Interviewer: The site on our target, the UPF0235 protein GEU75_07480 from the Terrabacteria group, includes its only tryptophan. The binder is a nanobody, and both chains are numbered sequentially, not by an antibody scheme.

Target: MEELVSLSVRVTPRSSRDEVVGWRDDLLLVRLRAAPVEGQANEALRRLVAKKLGVAVSDVGIAGGATSRTKRLRIRGLETEAVRARLGR

Starting nanobody: DVQLVESGGGLVQPGGSLRLSCAYSGSVSFPNVVDWYRQAPGKERELVAGIWRLEGEDADSTNYADSVKGRFTISRDSAKNTVYLQMNSLKPEDTAVYYCNAGALRSGIAPLYWGQGTQVTVSS

The two are predicted to dock like this:
């Protein structure tokens, strides 16, 4: 079975740039330029997180909250401690 | 360490029902995140349903694959450290090994662990 890592994210859409802002409690705070149309925001989020983690976009899935600003992601191809380190946790 | 035990699979006729259980045990916290996946022979594993609760929240959030919405219900019994997948109106297309994938979020990040799976067969 493939090892997966869960990551919780809070998205602010319609921002001036795509960026990882930091952490608040157990949520990674992310700004996206994309409009709050679920498909656009979800794809922008996957690309940003994949870039930040150094994995392929296909390694970042939306596991929950596809229509919510609070989203749960699934990451493959990295162990938990690498995900923590690359996200400043 | 964490152990996940799926149960409740079996052979059922089309239109029938089954309830799968995912029992979580080990020395760590109650799992905040539990997903059910299924894999039919020769196909890729697919997400069926998930239930999760962020730290500090009072209620669970749920999600379902379009192919099972209205027929499957995921639920949690915190007293038993068990998550259920109630499967109604079963179809031959639901035939698969069903896997539980679960973990406890710590600061928004959690490794997820797999169970061994339980077979569901829907056939005349």
């Amino acid at each position: 079975m493939e090892e997966l890592v869960s990551l919780s994210v809070r998205v602010t859409p319609r921002s001036s740039r795509d960026e990882v802002v930091g952490w608040r409690d157990d949520l990674l705070l992310v700004r996206l330029r994309a409009a709050p149309v679920e498909g656009q925001a979800n794809e922008a989020l996957r690309r940003l997180v994949a870039k930040k983690l150094g994995v392929a976009v296909s390694d970042v899935g939306i596991a929950g909250g596809a229509t919510s600003r609070t989203k749960r992601l699934r990451i493959r191809g990295l162990e938990t401690e690498a995900v923590r380190a690359r996200l400043g946790r | 360490d964490v152990q996940l035990v799926e149960s409740g699979g079996g052979l059922v006729q089309p239109g029938g029902s089954l309830r799968l259980s995912c029992a979580y045990s080990g020395s760590v916290s109650f799992p905040n995140v539990v997903d059910w996946y299924r894999q039919a022979p020769g196909k890729e594993r697919e997400l069926v349903a998930g239930i999760w609760r962020l730290e500090g929240e009072d209620a669970d959030s749920t999600n379902y694959a379009d192919s099972v919405k209205g027929r499957f219900t995921i639920s949690r019994d915190s007293a038993k450290n068990t998550v259920y997948l109630q499967m109604n109106s079963l179809k031959p297309e639901d035939t698969a090994v069903y896997y539980c994938n679960a973990g406890a979020l710590r600061s928004g990040i959690a490794p997820l662990y797999w169970g061994q799976g339980t077979q569901v067969t829907v056939s005349s």

How do they meet?

Designer: The binder's CDR3 pairs with the target strand around Leu4 and Ser6 and reaches that tryptophan, Trp23, while CDR1 faces target Arg72 and Arg74. All structures and outcomes here come from computation, not from experiment. Each step mutates the reference, meaning the best binder so far.

Interviewer: Should Leu54Ile go into the affinity-maturation round?

Designer: Not on its own; it's predicted to undermine binding. Leu54, in CDR2, only grazes target Ser8, Leu27 and Thr70, and with isoleucine the complex has no reliable pose. Such light contacts don't explain the loss.

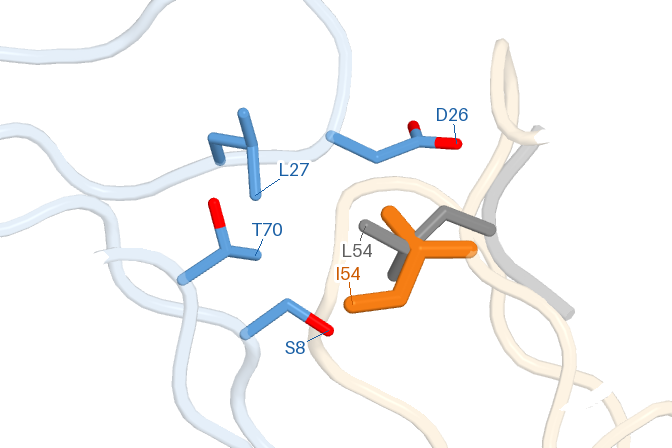
Leu54Ile beside target Ser8, Asp26, Leu27 and Thr70, with the old side chain gray, the new one orange and target residues blue. These views use one predicted model apiece and draw its polar contacts as dashes; some don't hold up in repeat predictions, and the text doesn't count them.

Interviewer: Is binding impaired by Pro31Leu, Leu54Ile and Ser107Arg together?

Designer: Not at all; it's greatly enhanced in the prediction, and this becomes the reference. Position 31 in CDR1 has no lasting contact either way, but Ile54 now rests against target Leu27. In CDR3, Ser107 hydrogen-bonded to target Arg89; Arg107 lies along that residue and bonds through the backbone, despite the like charge of target Arg84 nearby. Since Leu54Ile lost alone, its companions evidently matter, but I can't divide the credit.

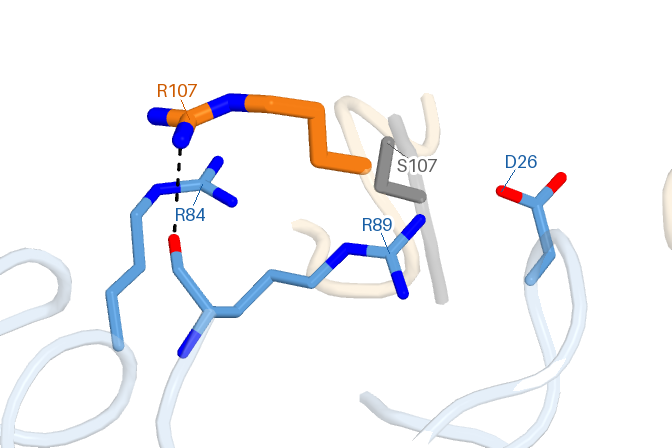
Ser107Arg with target Asp26, Arg84 and Arg89.

Interviewer: What would you expect Val34Ala to do to the strength of binding?

Designer: Probably strengthen it, so it joins the reference. Neither residue at this CDR1 position keeps contact with the target. However, binder Val33 gains contact with target Ser6, and binder Trp114 recovers a hydrogen bond to the target's Glu2 backbone that the previous step lost. The smaller side chain may let its neighbours settle.

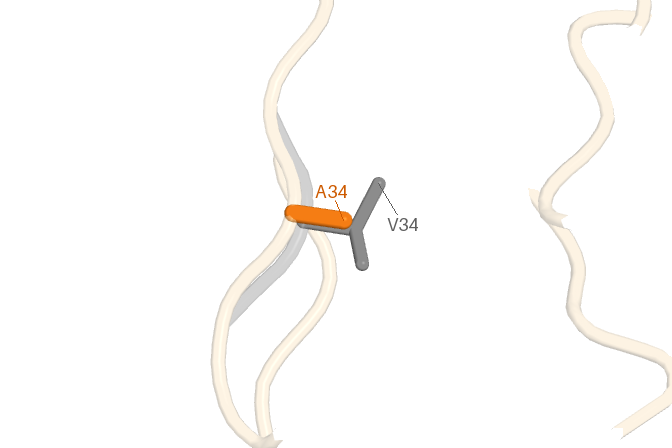
Val34Ala, with no target residue close enough to be drawn.

Interviewer: Are Gly108Val and Leu112Ser worth carrying forward together?

Designer: No; they seem to undermine predicted binding severely, leaving no dependable pose. In the reference CDR3, Gly108 makes a backbone hydrogen bond to target Asp26, and Leu112 pairs with the backbone of target Leu4 while covering Leu4, Val5 and Ser6. Valine may crowd the loop, and serine offers little hydrophobic surface. Either could be responsible.

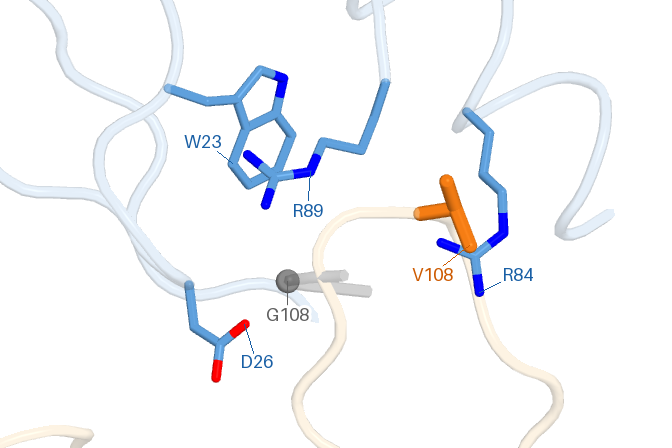
Gly108Val laid onto the earlier pose, near target Trp23, Asp26, Arg84 and Arg89.

Interviewer: Does binding suffer with Ser29Thr, Ala104Arg and Arg107Ser?

Designer: Yes, the model has it impaired. Position 29 in CDR1 and position 104 in CDR3 make no stable contact before or after. Ser107 still touches target Arg89 and makes backbone bonds to it and Asp26, but binder Val33 loses target Ser6. Removing a positive charge from beside the target's arginines isn't enough to make this combination pay.

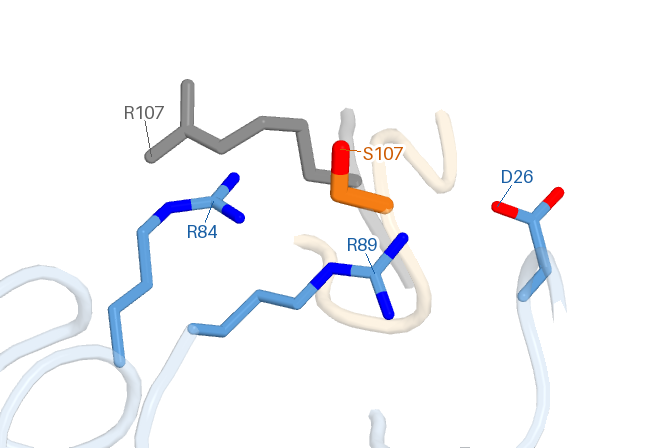
Arg107Ser with target Asp26, Arg84 and Arg89.

Interviewer: What do you expect from Val33Asp with Gly108Ser?

Designer: Probably much weaker binding. Val33 lay against target Ser6 and Arg72; aspartate hydrogen-bonds to Ser6 and forms salt bridges with Arg72 and Arg74. Ser108 trades glycine's backbone bond for contact with target Trp23 and Asp26 and a hydrogen bond to Arg89. That sounds attractive, but binder Tyr37, Leu105 and Arg106 lose their links to target Arg74, Asp26 and Arg84, respectively. The new bonds may not repay that disruption or the cost of shedding water.

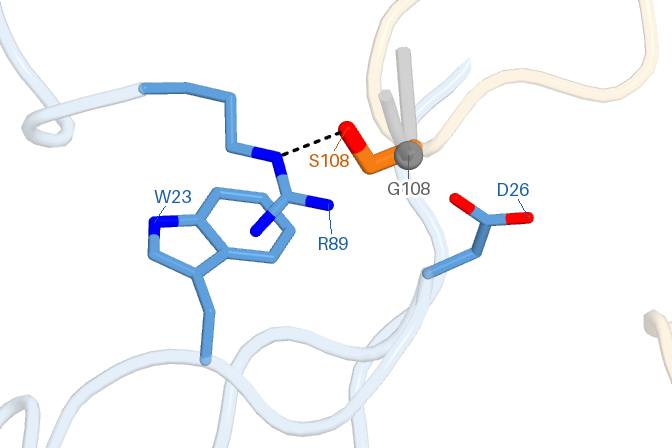
Gly108Ser with target Trp23, Asp26 and Arg89.

Interviewer: Should Pro111Arg go into the maturation round?

Designer: No; it's expected to weaken binding. Pro111 in CDR3 sits against target Thr80. Arginine keeps that contact and adds a salt bridge to target Glu3, so the contacts don't account for the decline. An exposed salt bridge often earns little.

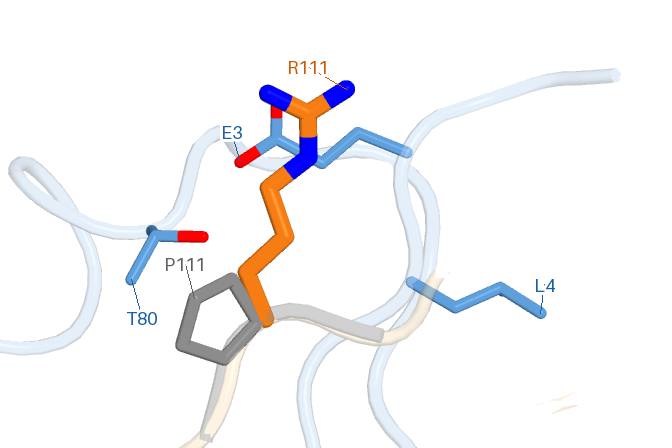
Pro111Arg with target Glu3, Leu4 and Thr80.

Interviewer: Is binding impaired by Ile109Tyr?

Designer: Yes, heavily, by prediction. Ile109 in CDR3 nestles among target Trp23, Val83 and Arg84, and with tyrosine no convincing pose emerges. I infer that this hydrophobic patch suits a compact aliphatic side chain better than a long ring with a polar tip.

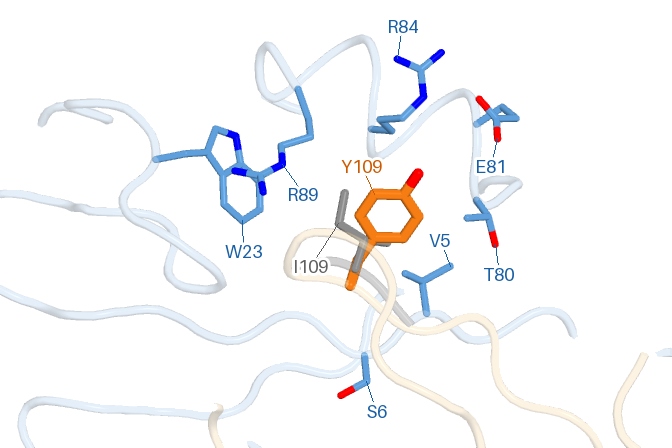
Ile109Tyr with nearby target residues, including Trp23, Thr80, Arg84 and Arg89.

Interviewer: What would Arg107Thr with Gly108Leu do to binding?

Designer: Probably weaken it sharply; the model can't place the binder reliably. Arg107 lay along target Arg89, and Gly108 bonded to target Asp26. Threonine offers less reach, and leucine adds bulk where there was no side chain, but their effects aren't separated.

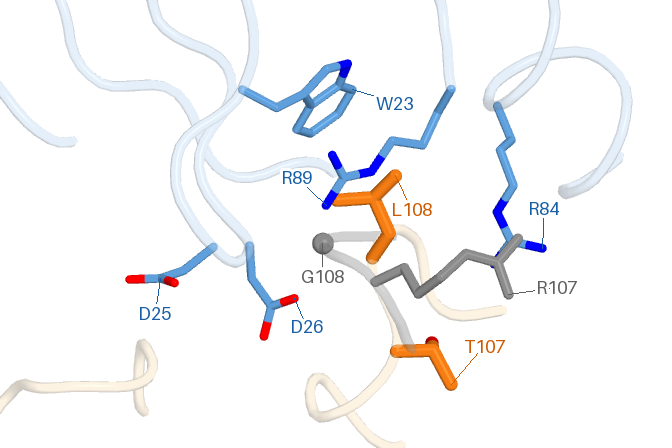
Arg107Thr and Gly108Leu near target Trp23, Asp26, Arg84 and Arg89.

Interviewer: Would you advance Val33Glu, Trp52Tyr and Pro111Gln as a set?

Designer: No; predicted binding falls steeply, and the pose becomes uncertain. Val33 and CDR2's Trp52 both lean on target Arg72, with Trp52 also covering Gly64, while Pro111 meets target Thr80. All the replacements are more polar, so lost hydrophobic packing is a plausible cause. An arginine's long side chain offers a surface to lie against as well as a charge.

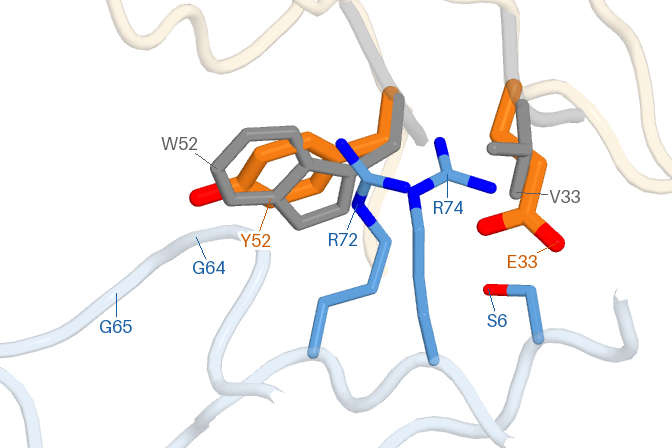
Val33Glu and Trp52Tyr laid onto the earlier pose, near target Ser6, Gly64, Arg72 and Arg74.

Interviewer: Do Asp35Asn, Asn101Ser and Pro111Gly impair binding?

Designer: Yes, severely in the model, with no trustworthy pose. Asp35 in CDR1 forms a salt bridge with target Arg72 that neutral asparagine can't make. Asn101 in CDR3 only brushes target Leu4, and glycine at 111 gives up the rigid ring that met target Thr80. Lost charge and a looser loop could both contribute.

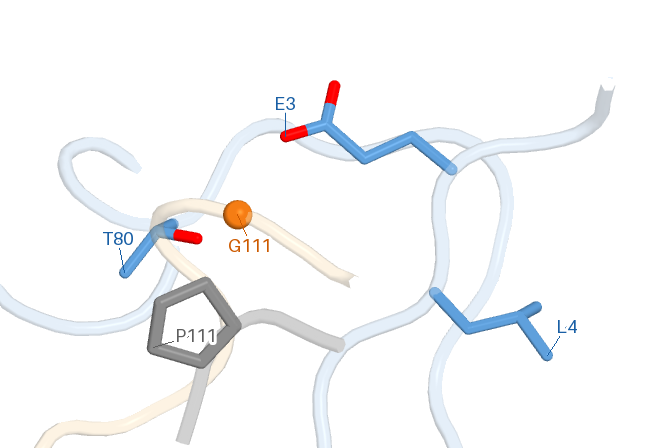
Pro111Gly laid onto the earlier pose, near target Glu3, Leu4 and Thr80.

Interviewer: What's your expectation for Asp35Tyr, Gly108His and Leu112Thr?

Designer: Probably far weaker binding, without a settled pose. Tyrosine removes the charge facing target Arg72, histidine puts a ring where glycine approached target Asp26, and threonine has less to lay over target Leu4, Val5 and Ser6. I can't single one out.

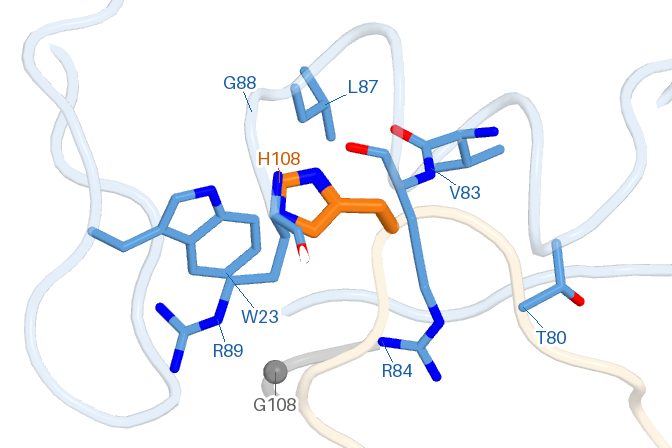
Gly108His laid onto the earlier pose, near target residues including Trp23, Val83, Arg84 and Arg89.

Interviewer: Should Gly108Ser alone go into the round?

Designer: No; it seems to undermine predicted binding badly. The reference pose, with glycine's backbone bonded to target Asp26, gives way to no clear arrangement. This isolates position 108: even a small side chain is costly. Serine did find a pose alongside Val33Asp, so it isn't simply excluded; the loop may prefer a backbone shape that glycine adopts most easily.

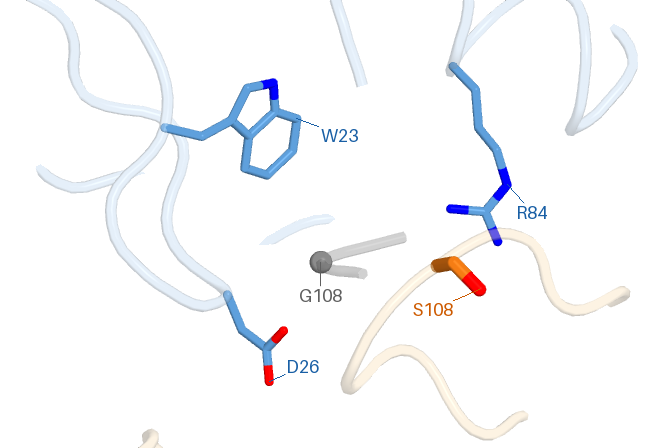
Gly108Ser laid onto the earlier pose, near target Trp23, Asp26 and Arg84.

Interviewer: Is binding hurt by Asp35Asn, Asn101Gly and Leu112Asn?

Designer: Yes, it's predicted to be greatly impaired, and no firm pose remains. The charge paired with target Arg72 goes, as does Asn101's light touch on target Leu4, and a polar amide replaces the leucine covering that strand. Asp35 and Leu112 are plausible suspects, though neither is changed alone.

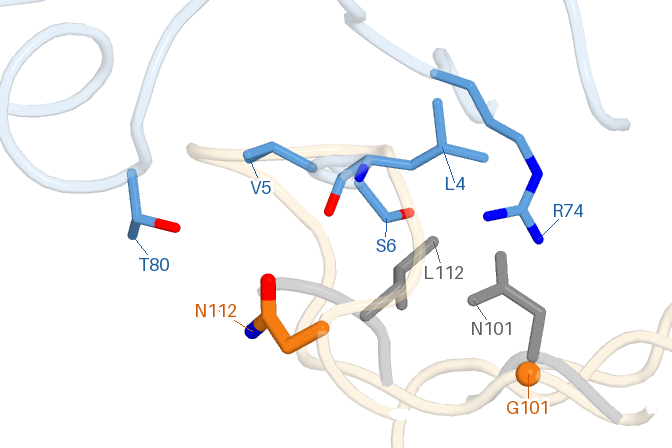
Leu112Asn and Asn101Gly laid onto the earlier pose, near target Leu4, Val5, Ser6 and Arg74.

Interviewer: How would Arg106Glu, Gly108Met and Ala110Ser affect binding?

Designer: They'd probably weaken it greatly; the model finds no credible pose. These CDR3 residues make backbone hydrogen bonds to target Arg84, Asp26 and Ser6, respectively. Such bonds depend on loop shape, which side chains can disturb. Losing Gly108 might suffice, so this says little about the other mutations.

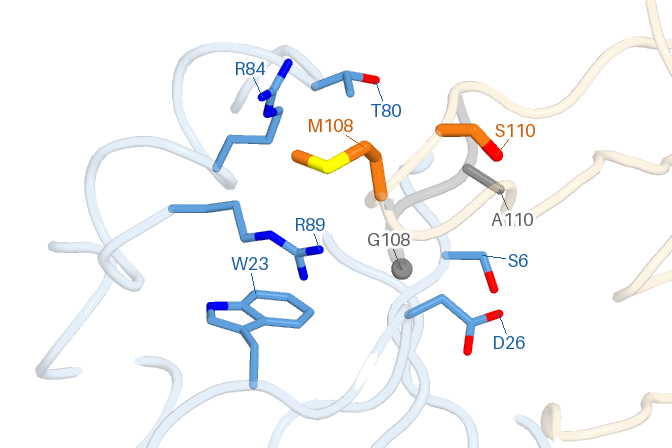
Gly108Met and Ala110Ser near target residues including Ser6, Trp23, Asp26 and Arg84.

Interviewer: Should Ser29Thr and Glu55Gly go into the round together?

Designer: Yes; they seem to boost predicted binding, and both enter the reference. Position 29 still has no lasting target contact. Glu55 in CDR2 held a negative charge near target Asp26, whereas glycine only skims that residue. Relief of repulsion is a reasonable inference, though the pair isn't separated.

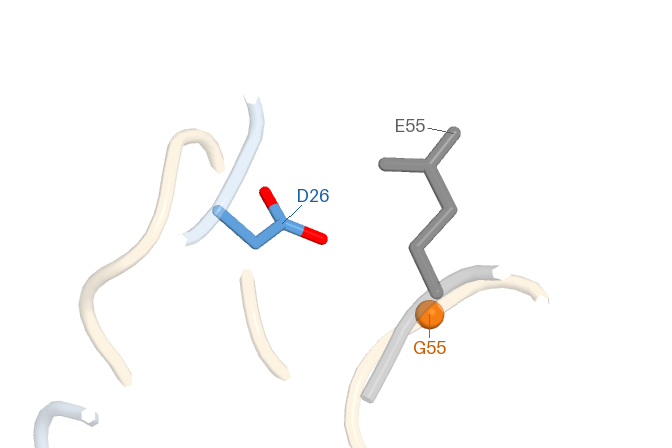
Glu55Gly with target Asp26.

Interviewer: Is binding impaired by Pro111Arg on this reference?

Designer: No, it's roughly preserved in the prediction, and the reference keeps proline. Arginine again retains target Thr80 and bridges to Glu3. Binder Tyr37 gains packing against target Arg74, but binder Asn63, Tyr99 and Trp114 lose contacts with target Gly64, Met1 and Glu2, respectively. On neither background does the added salt bridge bring a net gain.

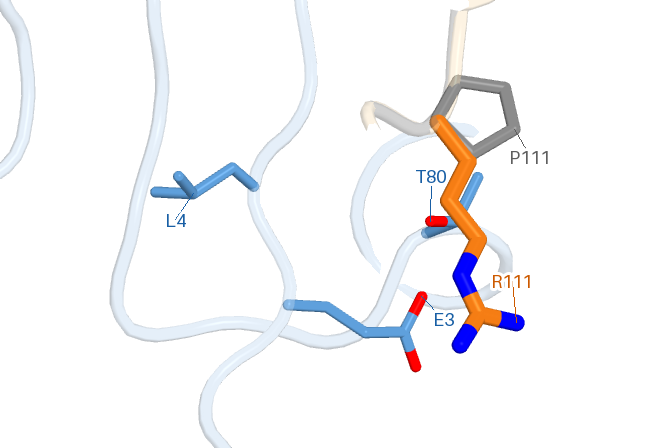
Pro111Arg with target Glu3, Leu4 and Thr80.

Interviewer: What would you expect of Asn101Arg, Arg106Lys and Pro111Ile?

Designer: Probably a large drop in binding, with no secure pose. Arginine adds bulk and charge where Asn101 just reached target Leu4. Lysine could in principle keep Arg106's backbone bond to target Arg84, and isoleucine could still meet target Thr80, so the contacts don't identify a cause.

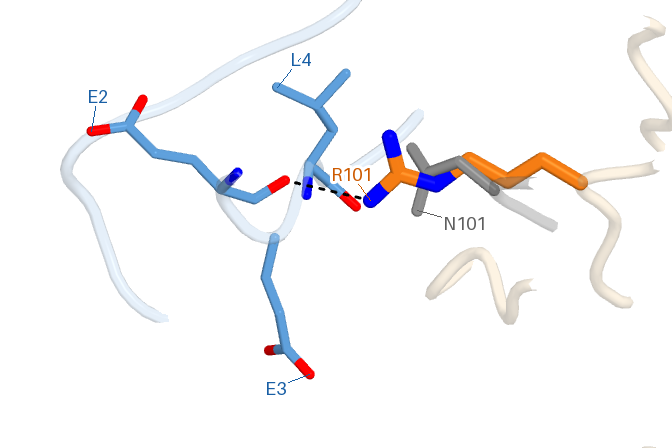
Asn101Arg with target Glu2, Glu3 and Leu4.

Interviewer: Do Arg107Lys and Ile109Pro belong in the maturation round?

Designer: No; they're expected to undermine binding severely, leaving the pose unresolved. Arg107 lies against target Arg84 and Arg89, and lysine keeps its charge but not its flat tip. Proline constrains the backbone and replaces the isoleucine seated among target Trp23, Val83 and Arg84. That fits the Ile109Tyr result, though lysine may contribute.

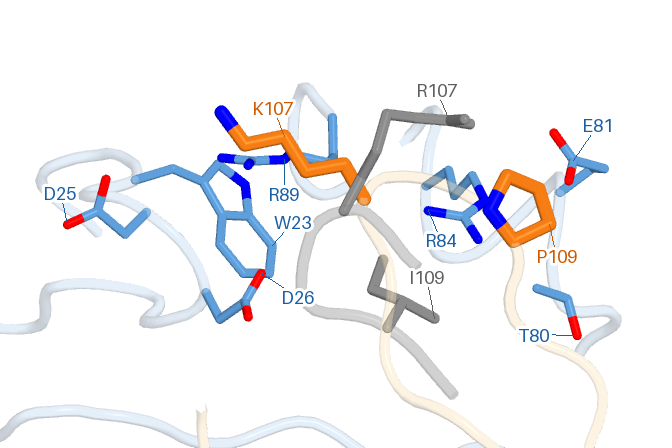
Ile109Pro and Arg107Lys laid onto the earlier pose, near target residues including Trp23, Asp26, Arg84 and Arg89.

Interviewer: Which design comes out best overall?

Designer: The one carrying Ser29Thr, Pro31Leu, Val34Ala, Leu54Ile, Glu55Gly and Ser107Arg. Its predicted binding is far better than the start's, and its modelled interface is confident.

Final nanobody: DVQLVESGGGLVQPGGSLRLSCAYSGSVTFLNVADWYRQAPGKERELVAGIWRIGGEDADSTNYADSVKGRFTISRDSAKNTVYLQMNSLKPEDTAVYYCNAGALRRGIAPLYWGQGTQVTVSS

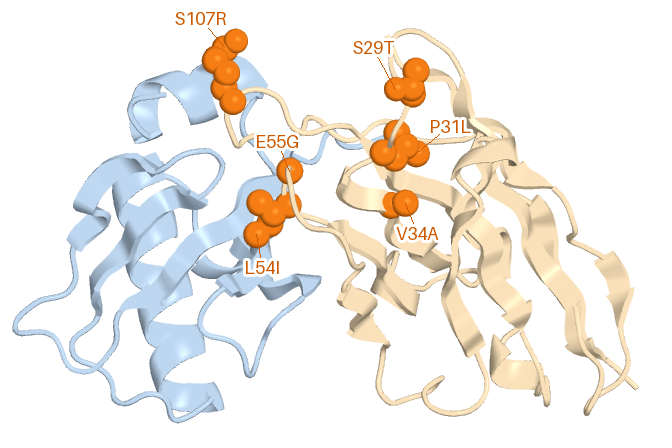
The whole final complex, with the target pale blue, the binder pale orange and side chains that differ from the start as orange spheres.

Interviewer: So what does this target want from a binder?

Designer: The predictions favor a CDR3 with glycine at 108 and isoleucine at 109, the latter against target Trp23, Val83 and Arg84. Single mutations support both. Binder Ala110 and Leu112 pair with the target backbone at Ser6 and Leu4, with leucine adding hydrophobic cover, while Pro111 meets target Thr80 and Arg107 lies along target Arg84 and Arg89.

Around target Arg72, they favor binder Asp35 for charge and Val33 and Trp52 for packing, though that evidence comes from combined mutations. Binder Ile54 meets target Ser8 and Leu27. The framework contributes too, with binder Tyr37 bonding to target Arg74 and Trp114 covering target Met1 and Leu4. Away from the contacts, small alanine is favored at binder position 34.

The predictions argue against a side chain at 108, tyrosine or proline at 109, polar replacements at 112 and, more tentatively, an acid at 55 near target Asp26. Nor do they reward salt bridges for their own sake: the designs adding them through binder position 33 or 111 fare no better, and mostly worse.